# Substitutions at the interface of a minibinder and an EB domain-containing protein

The target is an EB domain-containing protein from a Nitrospiraceae bacterium, possibly a single domain of it. Its binding site consists mainly of strands and their connecting loops, with aromatic and aliphatic side chains flanked by charged ones.

Target sequence: MSKTIDDMKLEISDDIINNTTKCNNGLSCLSGERACLCEIEDNFNCKVLFVKPNNLQTCSYRMSFGYSYVCTCPTRKEIFRLYRI

Starting binder sequence: MKEIFELIRRAAEELGMDSKENLKRIYFRIKKYLDEKGKRKFLLSMLRFFRSETGEDLREEFEEAVKEIESLSKEEVKRFYSSFLREIRKMIN

Predicted structure:
Amino acid sequence: MSKTIDDMKLEISDDIINNTTKCNNGLSCLSGERACLCEIEDNFNCKVLFVKPNNLQTCSYRMSFGYSYVCTCPTRKEIFRLYRI
Amino acid sequence: MKEIFELIRRAAEELGMDSKENLKRIYFRIKKYLDEKGKRKFLLSMLRFFRSETGEDLREEFEEAVKEIESLSKEEVKRFYSSFLREIRKMIN
């Protein structure tokens, strides 16, 4: 078993991953590393995720909502639903 | 204007945002002093968000709502924004 974090990748269904066609970050969130995940400030039924953008990269799925930001990424939502991170 | 409020209410219900507790959290997250440009920007970003997150059956209605808000005068935007916040306040009291 490799000792790198890459060997501990999060398990998300292929259908959801394949539907995530606009990711600019190579689906790095699947590693589960904090640096690859925008912080979740609030959520509603795991369907609406208010996030604090990480400062590493732009994201096609992050949308403005007033002075807040929401994440519309199918893979990120499923990660939150299953793993609560 | 009334149609847009109902469209937003339906979308919020589908997304689980419409309970009194959830509306309180949303209200305090979005209430701020905004100048007129900021009010229009907020309304458009909210409508575009709902368009992206609702089912395809509401997409066209949200597209029309975006166009309607884009066409409003400064005074109309001000009135619509105030009415929008007032409706949320009624729902949380």

Helix 2 of the binder lies against target F44 and the acidic E41 and D42, while helix 3 covers target F65 and reaches K77. All structures and effects described here come from computation, not experiment. Each variant is compared with its parent, the best design up to that point, and substitutions are carried forward only where stated.

## The hydrophobic face and its borders

The first variant carries S52D, at a helix 3 serine that only grazes target M63 and T72. Our model suggests that S52D has little effect on recognition of the target. The aspartate finds no stable partner, and binder F42, S45 and M46 lose contact with target G66, S64 and F65, respectively. The contacts do not explain why these losses are tolerated.

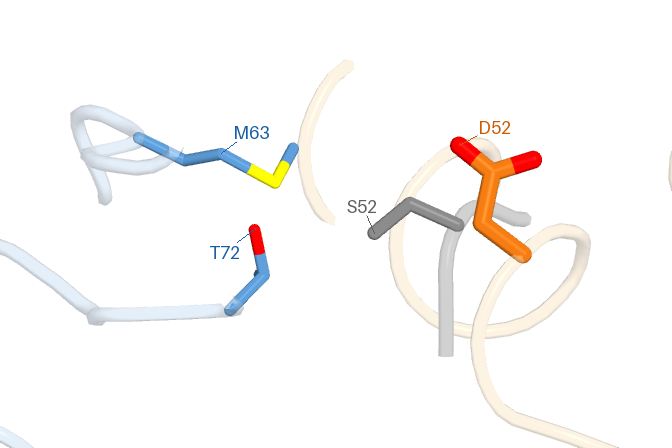
S52D beside target M63 and T72, with the old side chain in gray, the new one in orange and target residues in blue. The close-ups each come from a single predicted structure, whose polar contacts are dashed; the text goes by what most predictions agree on, which may be fewer bonds.

R29F replaces a helix 2 arginine that forms a salt bridge with target E41 and rests against F50 and S68. With this substitution, the binder is predicted to bind less strongly. The variant cannot be placed reliably on the target, but a phenyl ring probably fails to make up for the lost charge pairing.

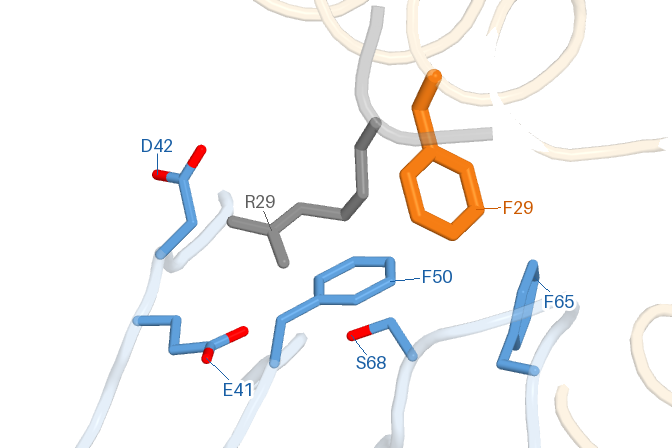
R29F with target E41, D42, F50, F65 and S68.

I26V shortens a helix 2 side chain that leans on target F44. Introducing it yields essentially no shift in predicted binding. Valine still reaches F44, and binder S52 now settles against target M63. The extra carbon of isoleucine appears dispensable.

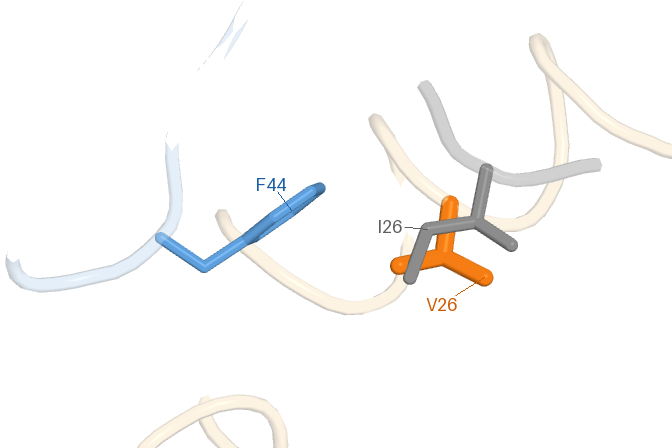
I26V next to target F44.

K32R exchanges one basic residue for another in helix 2, where the lysine lies against target Y67. Under K32R, the computed affinity stays about level. The arginine makes no lasting contact, and binder I30 parts from target F65, which suggests that neither original contact contributes much.

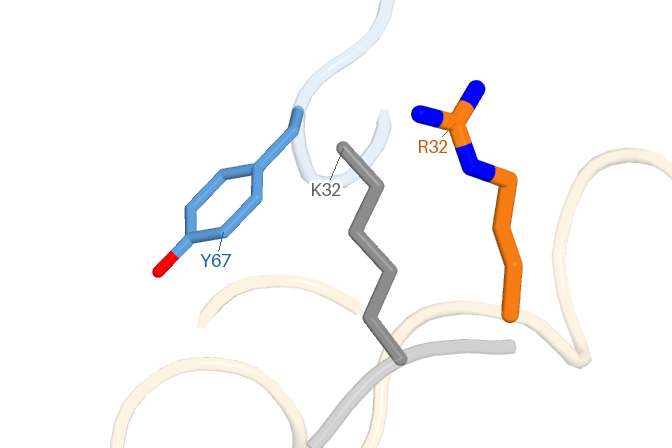
K32R near target Y67.

M17L alters a methionine, in the loop after helix 1, that touches target F44 and V48. The model indicates that recognition is largely unaffected. Leucine keeps both partners, so a similarly sized hydrophobic side chain seems to serve equally well.

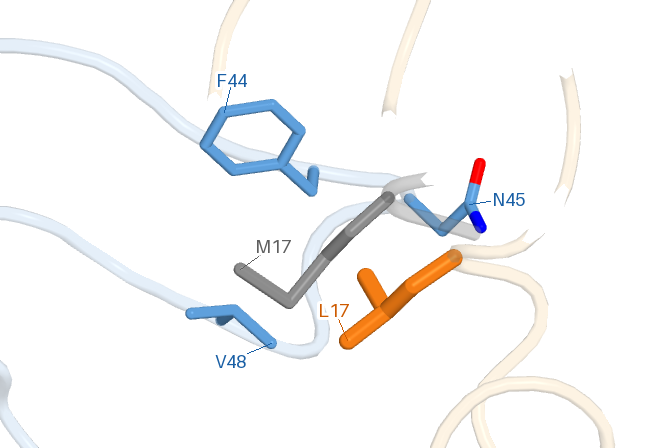
M17L with target F44, N45 and V48.

R25L and L34M come together in the next variant. Binder R25, in helix 2, forms a salt bridge with target D42, hydrogen-bonds to the backbone of N43 and lies along F44, while binder loop residue L34 meets target Y67. Edited in this way, the binder is expected to bind less strongly. No dependable binding geometry emerges. Leucine cannot reproduce the polar bonds of arginine, which is a plausible cause, although L34M may also contribute.

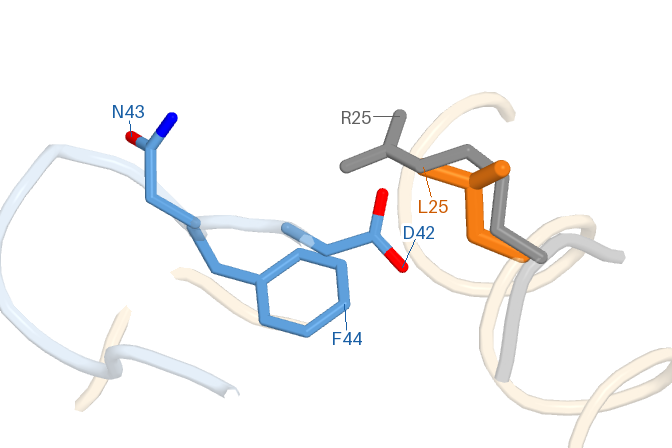
R25L with target D42, N43 and F44.

Another variant combines E14Q, at a helix 1 glutamate that skims target K47, with L34I, at the leucine touching target Y67. Introducing the pair gives no appreciable shift in modelled binding. Q14 remains at the fringe of K47, and I34 keeps the contact with Y67. The glutamate's charge and the leucine's exact branching both seem to matter little.

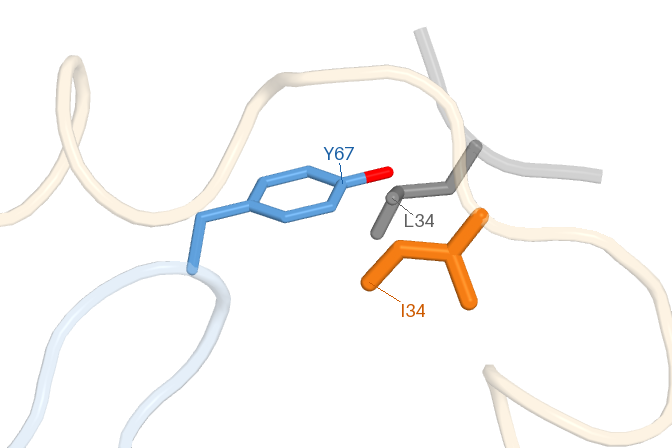
L34I next to target Y67.

## Helix 3 and the surface around target F65

F42R puts a charged residue in place of a helix 3 phenylalanine that sits against target F65 and G66. Our model suggests that F42R hinders recognition of the target. The position of the binder becomes uncertain. A phenyl ring suits an aromatic neighbor and the exposed backbone of a glycine, whereas arginine would probably have to shed water without gaining an acidic partner.

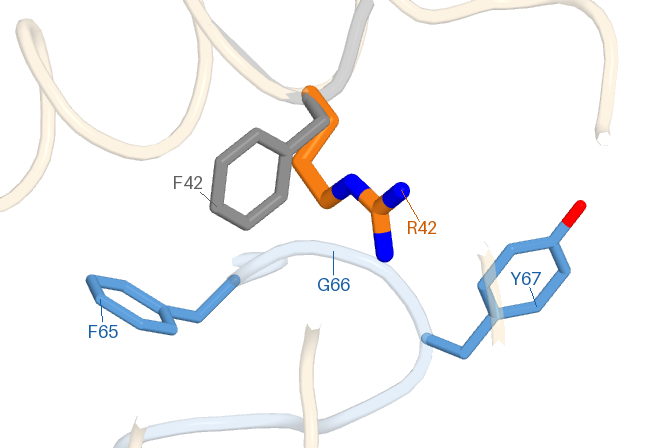
F42R, overlaid on the parent's pose, with target F65, G66 and Y67.

F49Y adds a hydroxyl to the helix 3 ring that nestles among target V48, F65, V70 and T72. With this substitution, the binder is predicted to bind more strongly, and the variant becomes the parent. Y49 keeps the same neighbors. Binder K41 gains contact with target G66 and Y67, and binder S45 with target F65, while binder I30 loses its contact with F65. No hydrogen bond from the hydroxyl to the target is seen, so the benefit may come from a reseating of helix 3.

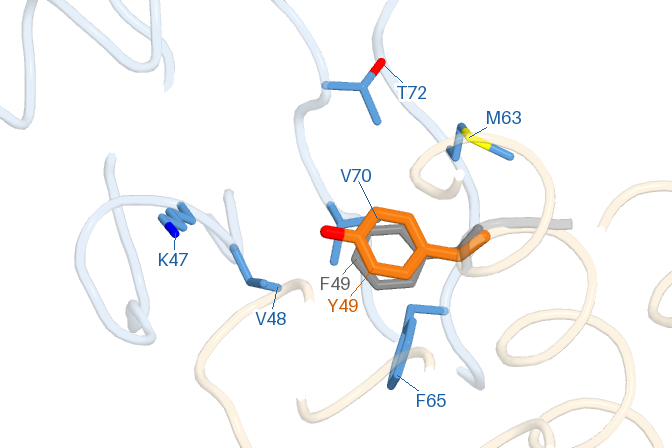
F49Y among target K47, V48, M63, F65, V70 and T72.

One turn further along, E53S removes a glutamate that touches target T72 and forms a salt bridge with K77. Introducing it brings a decline in predicted binding. The model does not settle on a bound arrangement. Serine is short and neutral, so the loss of the pairing with K77 is a likely cause.

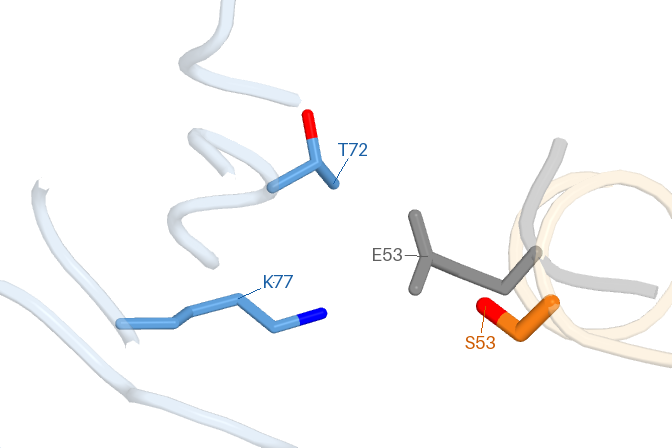
E53S with target T72 and K77.

K39Q neutralizes a lysine, early in helix 3, that has no persistent contact with the target. Under K39Q, the computed affinity moves sharply upward, and the substitution joins F49Y in the parent. Glutamine has no persistent contact either, so the contacts do not explain the gain. One possibility is that removing a positive charge near the helix's N-terminus, where it opposes the helix dipole, steadies the binder.

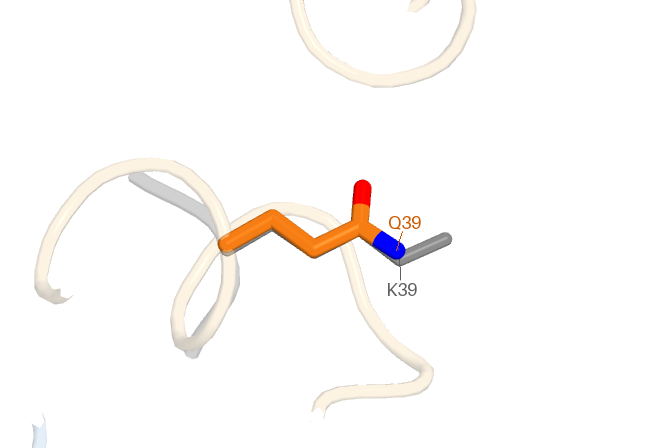
K39Q, with no target residue close enough to be drawn.

G38D adds an acidic side chain at the adjacent glycine, which only brushes target Y67. The model suggests that G38D impairs recognition. The aspartate presses against Y67 and hydrogen-bonds to it, but binder Y33 loses the hydrogen bond it makes to the Y67 backbone in the parent. The new interaction may displace a more valuable one.

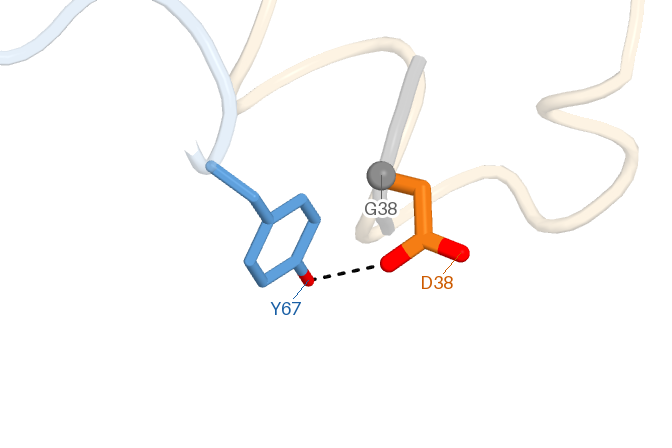
G38D next to target Y67.

## Helix 2 and the strand bearing target F44

N22I and R29H both alter helix 2. In the parent, binder N22 touches target F44, while binder R29 forms salt bridges with target E41 and D42, lies against F50 and hydrogen-bonds to S68. With both substitutions, the binder is predicted to bind far less strongly. No trustworthy model of the complex results. Histidine is shorter than arginine and mostly neutral, so lost charge pairing would fit both this variant and R29F, though the share due to N22I is unknown.

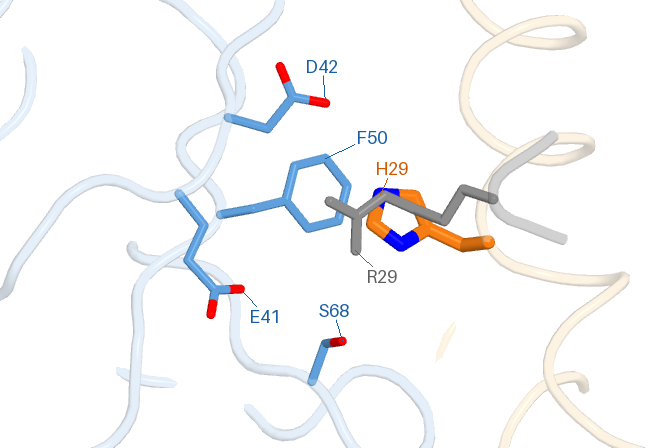
R29H with target E41, D42, F50 and S68.

M17W and R25Y install aromatic rings at the methionine that touches target F44 and V48 and at the arginine that engages target D42, N43 and F44. Introducing them brings a steep decline in modelled binding. W17 keeps the methionine's partners and also reaches target F50 and F65, while Y25 lies against target D42, F44 and F50 without the arginine's salt bridge or hydrogen bond. Binder L15 loses target V48, and binder R29 loses both its salt bridge to D42 and its contact with F50. Together, the bulky rings appear to disrupt more than their added packing repays.

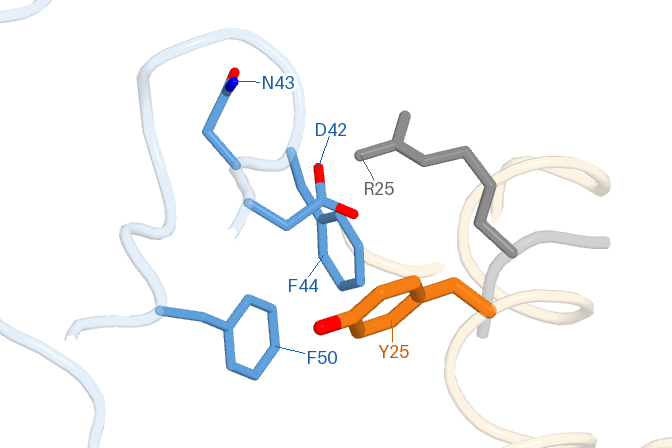
R25Y with target D42, N43, F44 and F50.

## Both helices, from target F44 to T72

I26L and S52V change the helix 2 isoleucine on target F44 and the helix 3 serine that, in this parent, rests on target M63. Under the pair, the predicted affinity moves upward, and both are carried forward. L26 stays on F44, while V52 spans target M63 and T72. A small nonpolar side chain plausibly fits that patch better than serine or aspartate, but neither substitution is tested alone, so the gain belongs to the pair.

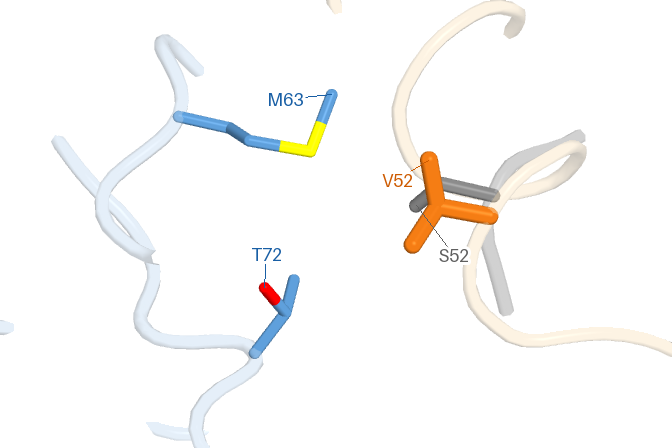
S52V with target M63 and T72.

N22Y and K41Y place tyrosines at the helix 2 asparagine beside target F44 and at the helix 3 lysine lying along target G66 and Y67. Our model suggests that this combination severely hinders recognition. Y22 contacts target F44 and N45 and hydrogen-bonds to the N45 backbone, while Y41 keeps the lysine's partners and hydrogen-bonds to target S64. Binder L26 gains target F65, but binder L15 loses target V48 and binder Y33 loses target G66. The larger side chains may shift the binder out of its favored seat, although their effects cannot be separated.

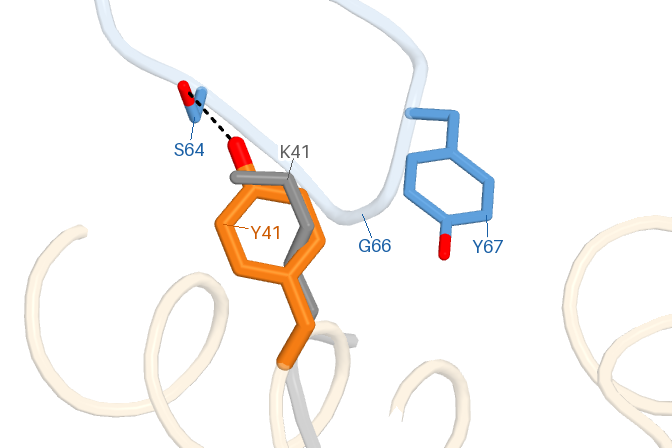
K41Y with target S64, G66 and Y67.

## The whole interface

The best design carries I26L, K39Q, F49Y and S52V. It is predicted to bind far better than the starting binder, and its interface is modelled with confidence.

Final binder sequence: MKEIFELIRRAAEELGMDSKENLKRLYFRIKKYLDEKGQRKFLLSMLRYFRVETGEDLREEFEEAVKEIESLSKEEVKRFYSSFLREIRKMIN

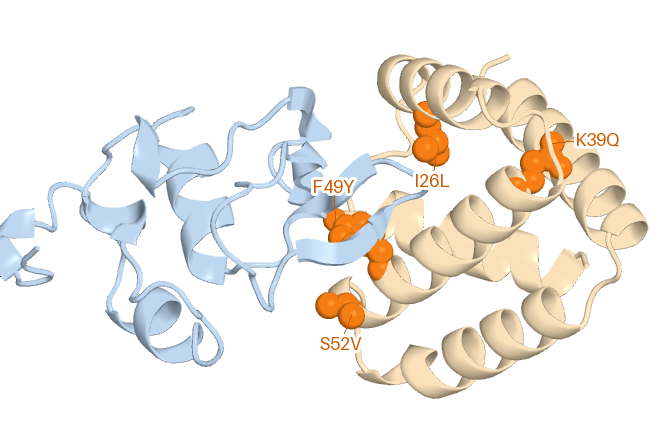
The final complex, with the target in pale blue, the binder in pale orange and the side chains that differ from the start as orange spheres.

The predictions favor a binder that covers target F44, V48 and F65 with hydrophobic side chains and meets the flanking charges with opposite ones. On helix 3, this means aromatic residues at binder positions 42 and 49, with tyrosine preferred at 49, and glutamate at 53 facing target K77. On helix 2, it means arginines at 25 and 29 facing the acidic region around target D42, although position 25 is only tested in paired substitutions. Medium-sized hydrophobic residues suit binder positions 17 and 26, and leucine at 26 is favored together with valine at 52. Glutamine is strongly preferred to lysine at 39, despite having no stable contact with the target.

The predictions disfavor removing the salt-bridging residues, placing arginine at binder position 42 and replacing binder G38 with aspartate. They also disfavor the bulky aromatic pairs at binder positions 17 and 25 or 22 and 41, which make new contacts at the expense of established ones, including that of binder L15 with target V48.